# Designing a minibinder against GlcG

The target is the GlcG protein from Pseudomonadota, or possibly one domain of it.

Target sequence: MLTLEDAQRISLAARNAAAENNWNVVIAVVDDGGHLVSLERMDGTQKGSVRIAEQKARTAIMFKRPTKAFEEAVLQGRPVFMTMPDVICLEGGVPLIRDGVYVGAIGVSGVKSSEDGIVAAQGAAALGA

Starting binder sequence: SNNFDEEYEELMESLANEFMDLLEKLLKKAKKGGNGPESKEKLAEMVVAVAAYMEKLIAMFAAEAEEEEEEEKKKKS

Here is the predicted structure of the unmutated complex.
């Protein structure tokens, strides 16, 4: 089960990665049921990124795959994923996997989706640390 | 209502930033796929679909924000 301490470690790693690049983001961490464990908005981040980051995290855990996968499907000419409820087709959502188990997800929004993805990946890597 | 208007504008701005990156990726992929008329037609269709998707997300998040504001007012009454 994903703990608050896990979420704090993940969020710190993501925040540090964002800060190293002078990016301001929202970082959302959800558990395996998609319920919010922590949310951080770095100073200066657009407020709309709060809802976007949460939705990226929920999408990633709901479908047990990075939101980048949905973005890539759209880019490959499959726009149907843009019509699905509860799916956001923007990179920045990454499942949290420990010992082969999906324990939650991280979602990041505030900069370009590819940059959000870099931050999310750095946060997710800290779960194993 | 002024706070709602500002929240709506920030939501639009945030989603626009995310979608500009998606459109850039779409344009890069189209260049790799060639310059034939069918490739350009497919690109145009995807650009329209992406724009419609952005409008749908803006409307959805704006409706959620409006609903939250109405529930806050009911708690005060």
């Amino acid at each position: 089960m994903l703990t608050l301490e896990d979420a704090q470690r993940i969020s710190l790693a993501a925040r540090n990665a964002a800060a190293e690049n002078n990016w301001n983001v929202v970082i959302a961490v959800v558990d395996d049921g998609g319920h919010l464990v922590s949310l951080e908005r770095m100073d200066g981040t657009q407020k709309g990124s709060v809802r976007i980051a949460e939705q990226k995290a929920r999408t990633a855990i709901m479908f047990k795959r990075p939101t980048k996968a949905f973005e890539e499907a759209v880019l490959q000419g499959r726009p149907v994923f843009m019509t699905m409820p509860d799916v956001i087709c923007l990179e920045g959502g990454v499942p949290l996997i420990r010992d082969g188990v999906y324990v939650g997800a991280i979602g990041v929004s505030g900069v370009k989706s590819s940059e959000d993805g870099i931050v999310a990946a750095q946060g997710a890597a800290a779960l194993g640390a | 209502s002024n706070n709602f208007d500002e929240e709506y504008e920030e939501l639009m701005e945030s989603l626009a930033n995310e979608f500009m990156d998606l459109l850039e990726k779409l344009l890069k992929k189209a260049k790799k796929g060639g310059n034939g008329p069918e490739s350009k037609e497919k690109l145009a269709e995807m650009v329209v679909a992406v724009a419609a998707y952005m409008e749908k997300l803006i409307a959805m998040f704006a409706a959620e924000a409006e609903e939250e504001e109405e529930e806050e007012k009911k708690k005060k009454s």

All structures and binding effects here are computed predictions, not measurements.

## Round 1: F19W/L26A

In the binder's first helix, F19 has no steady target contact and L26 rests against target L75. How does F19W/L26A affect recognition of the target?

Predicted recognition suffers badly, and the variant cannot be placed reliably. Alanine may leave L75 uncovered, or tryptophan may be too bulky. The starting sequence remains the working design, against which the next variant is judged.

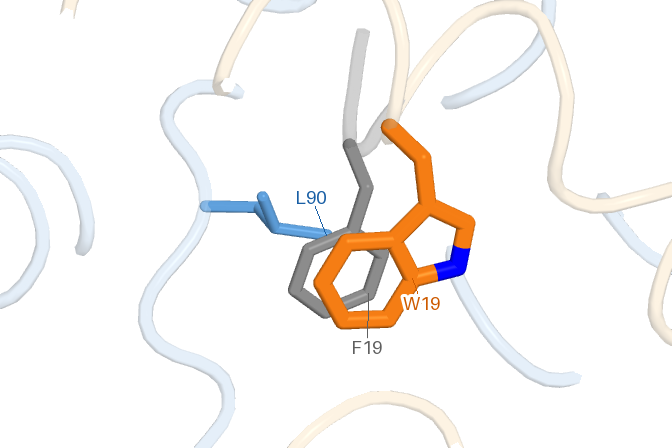
F19W near target L90, with the old side chain gray, the new one orange and target residues blue. Here and below, any dashes link polar atoms that lie close in one sampled model; the text counts only contacts that most of the models share.

## Round 2: S14Q/E18V

Binder S14 lies against target G48, while E18 forms a salt bridge with target K56, hydrogen-bonds to S109 and S113, and touches L90. What does S14Q/E18V do to the interaction?

It loosens the predicted interaction, leaving the binding mode uncertain. Valine cannot make glutamate's polar bonds, and glutamine may crowd G48. Neither is kept.

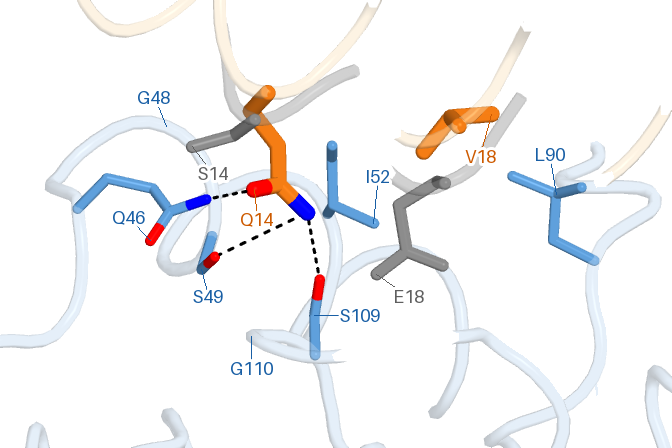
S14Q/E18V with target G48, I52, L90 and S109.

## Round 3: S14L/F61E

Binder S14 meets target G48, and F61, in the second helix, leans on target R51 and Q55. Is S14L/F61E a gain-of-affinity pair?

No, it reduces predicted affinity and is dropped. With no dependable pose, the cause is a guess: leucine may be too large, or glutamate a poor replacement for the ring's flat surface.

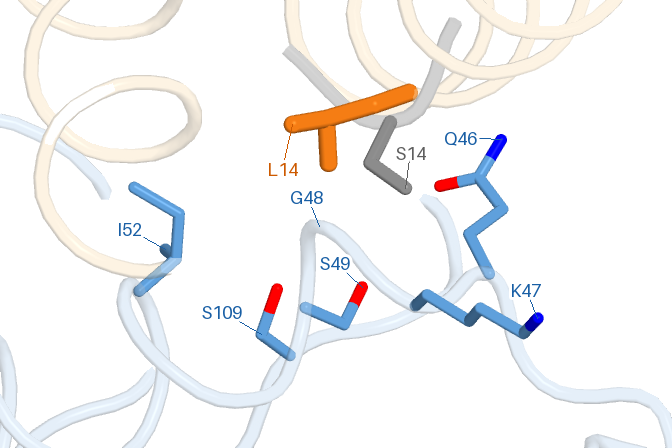
S14L with target Q46, G48, S49 and I52.

## Round 4: L15D/K29T

In the first helix, L15 touches target I52 and K29 reaches target L75. For binding, is L15D/K29T an upgrade or a downgrade?

It is a large predicted downgrade, without a trustworthy pose, and is discarded. Aspartate puts a charge beside hydrophobic I52, and threonine may be too short to cover L75.

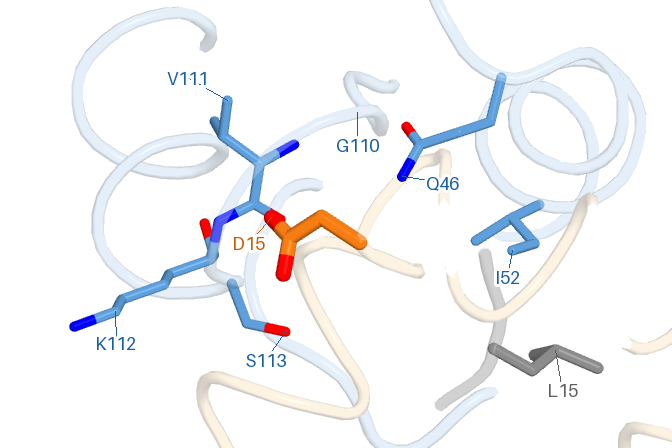
L15D, overlaid on the earlier design's pose, with target Q46, I52 and V111.

## Round 5: E7D/E10D

Early in the first helix, E7 forms a salt bridge with target R51 and E10 touches target K47. Does E7D/E10D make the binder bind better?

No, predicted binding stays about the same, so the working design stands. Neither shorter side chain holds a steady target contact, which suggests that these contacts contribute little.

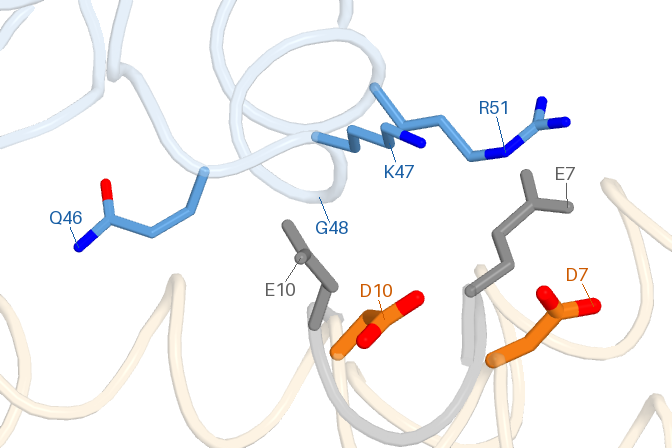
E7D/E10D with target K47 and R51.

## Round 6: K56R/F61H

In the second helix, K56 hydrogen-bonds to the backbone of target M82, and F61 covers target R51 and Q55. What effect does K56R/F61H have on recognition?

Predicted recognition suffers, and no clear pose emerges. Arginine keeps the charge but changes the bonding geometry, while histidine is smaller and more polar than phenylalanine. Either could be responsible, and both are dropped.

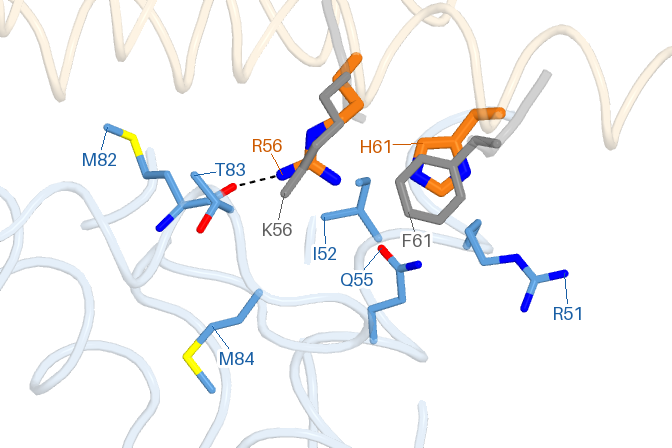
K56R/F61H with target R51, Q55 and M82.

## Round 7: L15K/Y53W

Binder L15 contacts target I52. Binder Y53 nestles against target M82 and C89 and hydrogen-bonds to the backbone of V87 and C89. How does L15K/Y53W change the interaction?

It greatly loosens the predicted interaction, and the pose is unresolved. Tryptophan lacks tyrosine's hydroxyl, and lysine, like aspartate earlier, brings charge to I52. The pair is set aside.

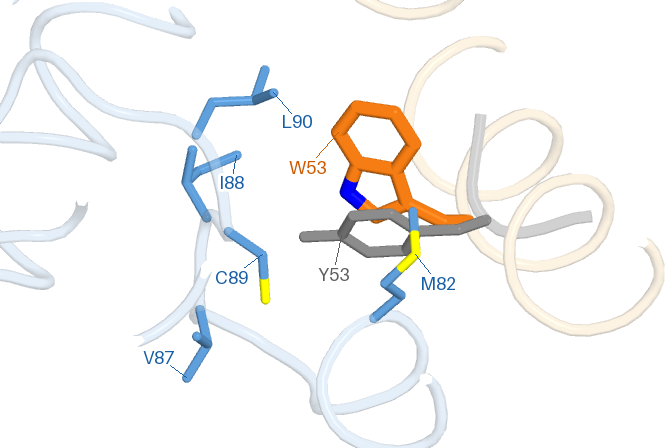
Y53W with target M82, V87 and C89.

## Round 8: L15F/N17F

Binder L15 sits against target I52, and nearby N17 only grazes target Q46. Does L15F/N17F bring a gain in affinity?

No, predicted affinity is essentially unchanged, and the pair is not adopted. F15 keeps the I52 contact and F17 settles against Q46, while binder K25 loses its packing against target E71. Position 15 seems to tolerate a larger residue that stays hydrophobic.

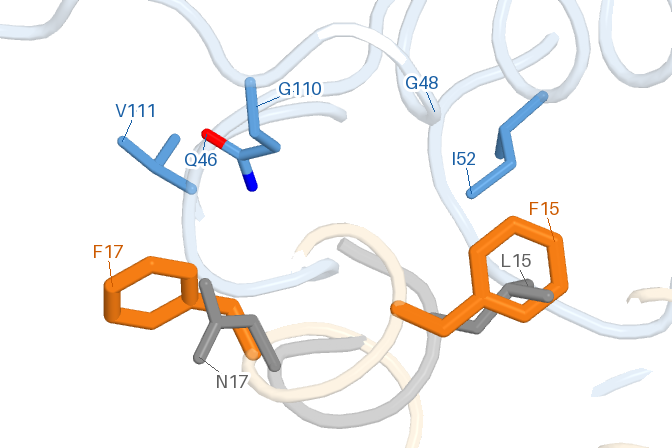
L15F/N17F with target Q46 and I52.

## Round 9: E18A/K25Q

Binder E18 bonds with target K56, S109 and S113. Binder K25 forms salt bridges with target E71 and E91 and touches L75. Is E18A/K25Q a step up or down?

It is a predicted step down, with no reliable placement, and is not kept. Both substitutions remove a charge that complements the target, which probably explains the loss.

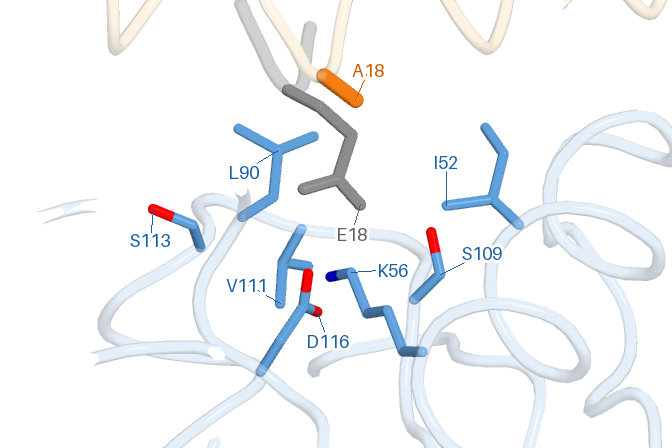
E18A with target K56, S109, S113 and D116.

## Round 10: V50A/F61M

In the second helix, V50 touches target M82, and F61 lies across target R51 and Q55. Does V50A/F61M improve binding?

No, the variant is predicted to bind worse, in an uncertain pose, and is dropped. Alanine offers M82 less surface, and flexible methionine may substitute poorly for a ring. Every replacement of F61 has accompanied a loss, though always alongside another substitution.

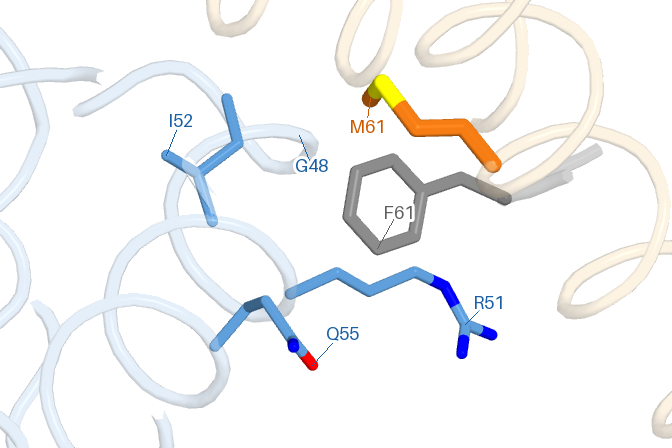
F61M, overlaid on the earlier design's pose, with target R51, I52 and Q55.

## Round 11: K56N/L57A

Binder K56 bonds to the backbone of target M82, and its neighbor L57 touches target I88. How well does the K56N/L57A variant recognize the target?

Predicted recognition suffers, and the pose is in doubt. The shorter side chains may fail to reach this target loop and the helix before it. Neither is carried forward.

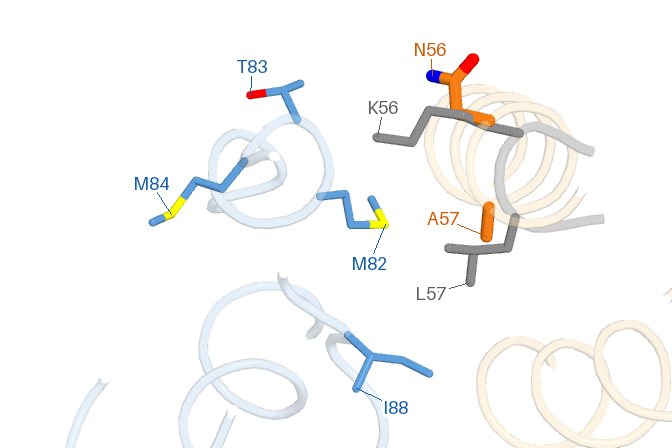
K56N/L57A with target M82, T83, M84 and I88.

## Round 12: E10D/S14A

In the first helix, E10 touches target K47 and S14 touches target G48. What does E10D/S14A do to the interaction?

It tightens the predicted interaction, and both substitutions enter the working design. D10 still meets K47, and A14 contacts target Q46 as well as G48, although binder K25 loses its packing against E71. A small, helix-favoring alanine plausibly suits the close approach to glycine. E10D appeared in a neutral pair earlier, which points toward S14A without isolating it.

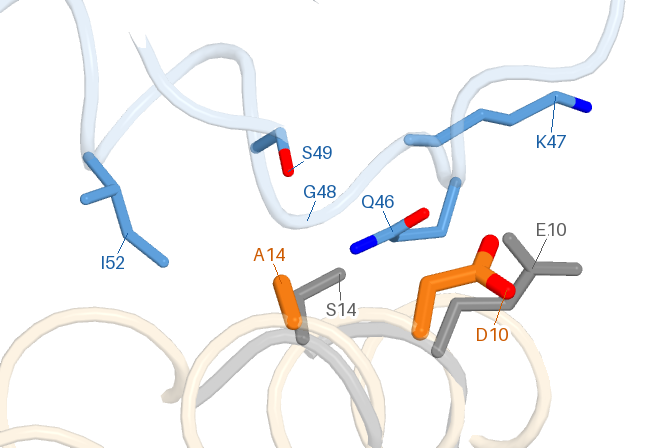
E10D/S14A with target Q46, K47 and G48.

## Round 13: N2K/P37E

Neither N2, at the start of the first helix, nor P37, in the binder's loop, has a steady target contact. Does N2K/P37E raise affinity?

No, predicted affinity is about the same, and the working design stays. The new residues make no steady contact either. Binder E64 loses its salt bridge to target R51, at no evident cost.

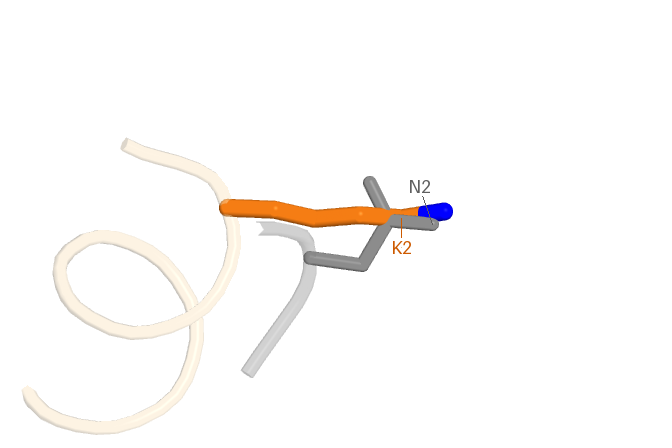
N2K, with no target residue close enough to be drawn.

## Round 14: F19I/K29R

In the working design, F19 touches target L90 and K29 touches target L75. Is F19I/K29R an upgrade or a downgrade?

It is a predicted upgrade, and both are kept. R29 retains L75 and adds a salt bridge to target E72, a likely benefit of arginine's reach. That may outweigh the losses: I19 has no steady contact, binder L57 leaves target I88, and Y53 loses its bond to the V87 backbone.

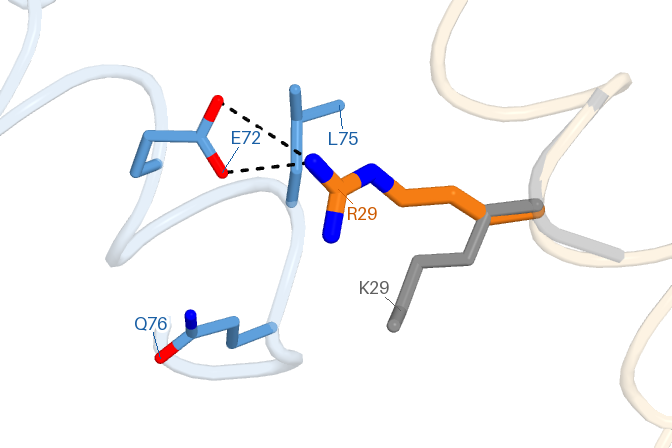
K29R with target E72, L75 and Q76.

## Round 15: A14K/A49M

Binder A14 fits against target Q46, G48 and S49, while A49, in the second helix, just brushes target P79 and M82. Does A14K/A49M make binding stronger?

No, predicted binding is far worse, and the pair is discarded. K14 reaches target I52 and the V111 backbone, and M49 meets P79. Despite further new contacts nearby, binder E18 loses its links to target K56, S109 and S113. The long lysine probably disturbs that network.

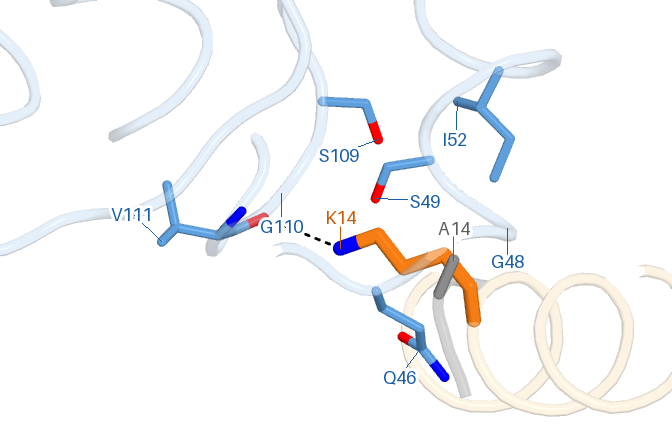
A14K with target Q46, G48, I52 and V111.

## Round 16: D5Q/A65I

Binder D5 has no steady target contact, and A65, in the second helix, only skims target R51. How does D5Q/A65I affect recognition?

Predicted recognition improves, and both join the working design. Q5 still makes no steady contact, but I65 presses against R51, plausibly covering the nonpolar part of its side chain. Elsewhere, binder N17 gains a hydrogen bond to target Q46 and E18 meets I52, while L11 slips off G48. The substitutions' separate shares are unknown.

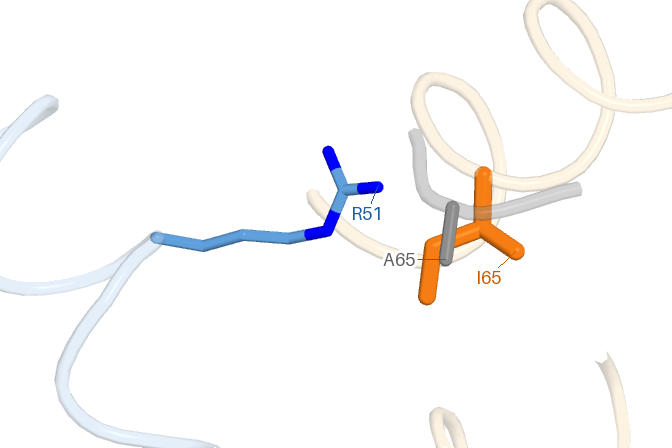
A65I with target R51.

## Round 17: N3E/A49L

Binder N3 has no steady target contact, and A49 sits at the fringe of target P79 and M82. What does N3E/A49L do to the interaction?

Nothing notable happens; the predicted interaction holds, and the working design stays. E3 makes no steady contact, while L49 touches P79. That position 49 accepts a larger residue casts more suspicion on A14K in round 15.

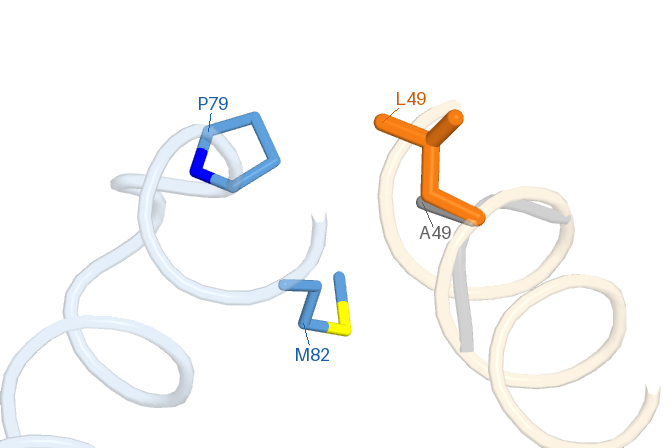
A49L with target P79 and M82.

## Round 18: E6A/E64P

Binder E6 has only slight contact with target K47, while E64, in the second helix, forms salt bridges with target R51 and R58. Is E6A/E64P a gain-of-affinity pair?

No, it reduces predicted affinity and is dropped. Neither new residue holds a steady contact. The backbone of binder F61 gains a bond to R51, but binder K56 loses its packing against target M82 and T83. Proline probably distorts the helix, besides removing the salt bridges.

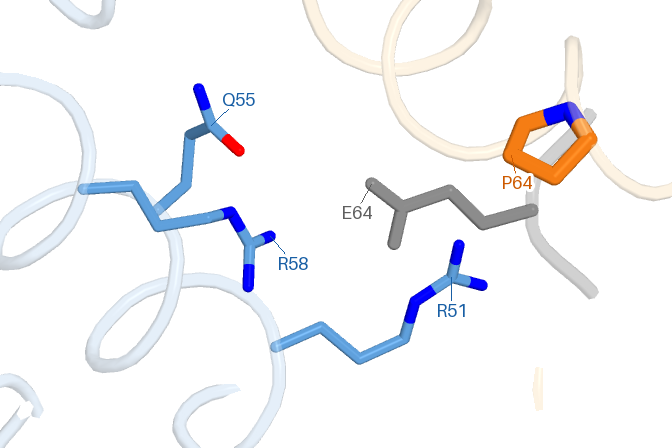
E64P with target R51, Q55 and R58.

## Round 19: A14L/R29V

Binder A14 lies against target Q46 and G48, and R29 pairs with target E72 while touching L75. Is A14L/R29V an upgrade or a downgrade?

It is a large predicted downgrade and is not kept. V29 loses E72 and hardly reaches L75. L14 moves to target I52, binder L15 loses that contact, and N17 trades target Q46 for G110 and V111. Leucine seems to force a rearrangement, consistent with the other bulky residues tried here.

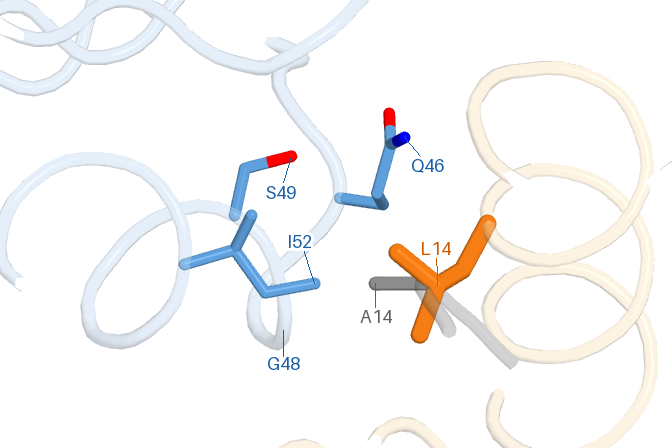
A14L with target Q46, G48, S49 and I52.

## What GlcG wants from a binder

The best design comes from round 16 and carries D5Q/E10D/S14A/F19I/K29R/A65I. It is predicted to bind far better than the start, with a confidently modelled interface.

Final binder sequence: SNNFQEEYEDLMEALANEIMDLLEKLLKRAKKGGNGPESKEKLAEMVVAVAAYMEKLIAMFAAEIEEEEEEEKKKKS

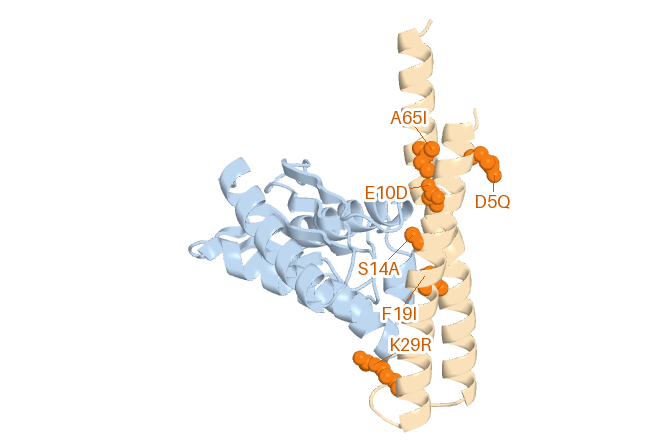
The final complex, with the target pale blue, the binder pale orange and the side chains that differ from the start as orange spheres.

Because substitutions came in pairs, preferences at single positions are inferences. Along the binder's first helix, the predictions favor a small residue at 14 against target G48, a hydrophobic one at 15 against I52, and glutamate at 18 for K56, S109 and S113. Farther along, leucines at 22 and 26 cover target L75, while long, positive side chains at 25 and 29 meet E71, E91 and E72.

Along the binder's second helix, the predictions favor keeping V50, Y53, K56 and L57 against the target stretch from M82 to C89. Around target R51, they favor phenylalanine at 61, glutamate at 64 and isoleucine at 65. Binder positions 2, 3, 7, 37 and 49 appear more forgiving.

The predictions argue against bulk at binder position 14, charge at 15, loss of the acid at 18, short side chains at 29, replacement of the ring at 61 and proline at 64.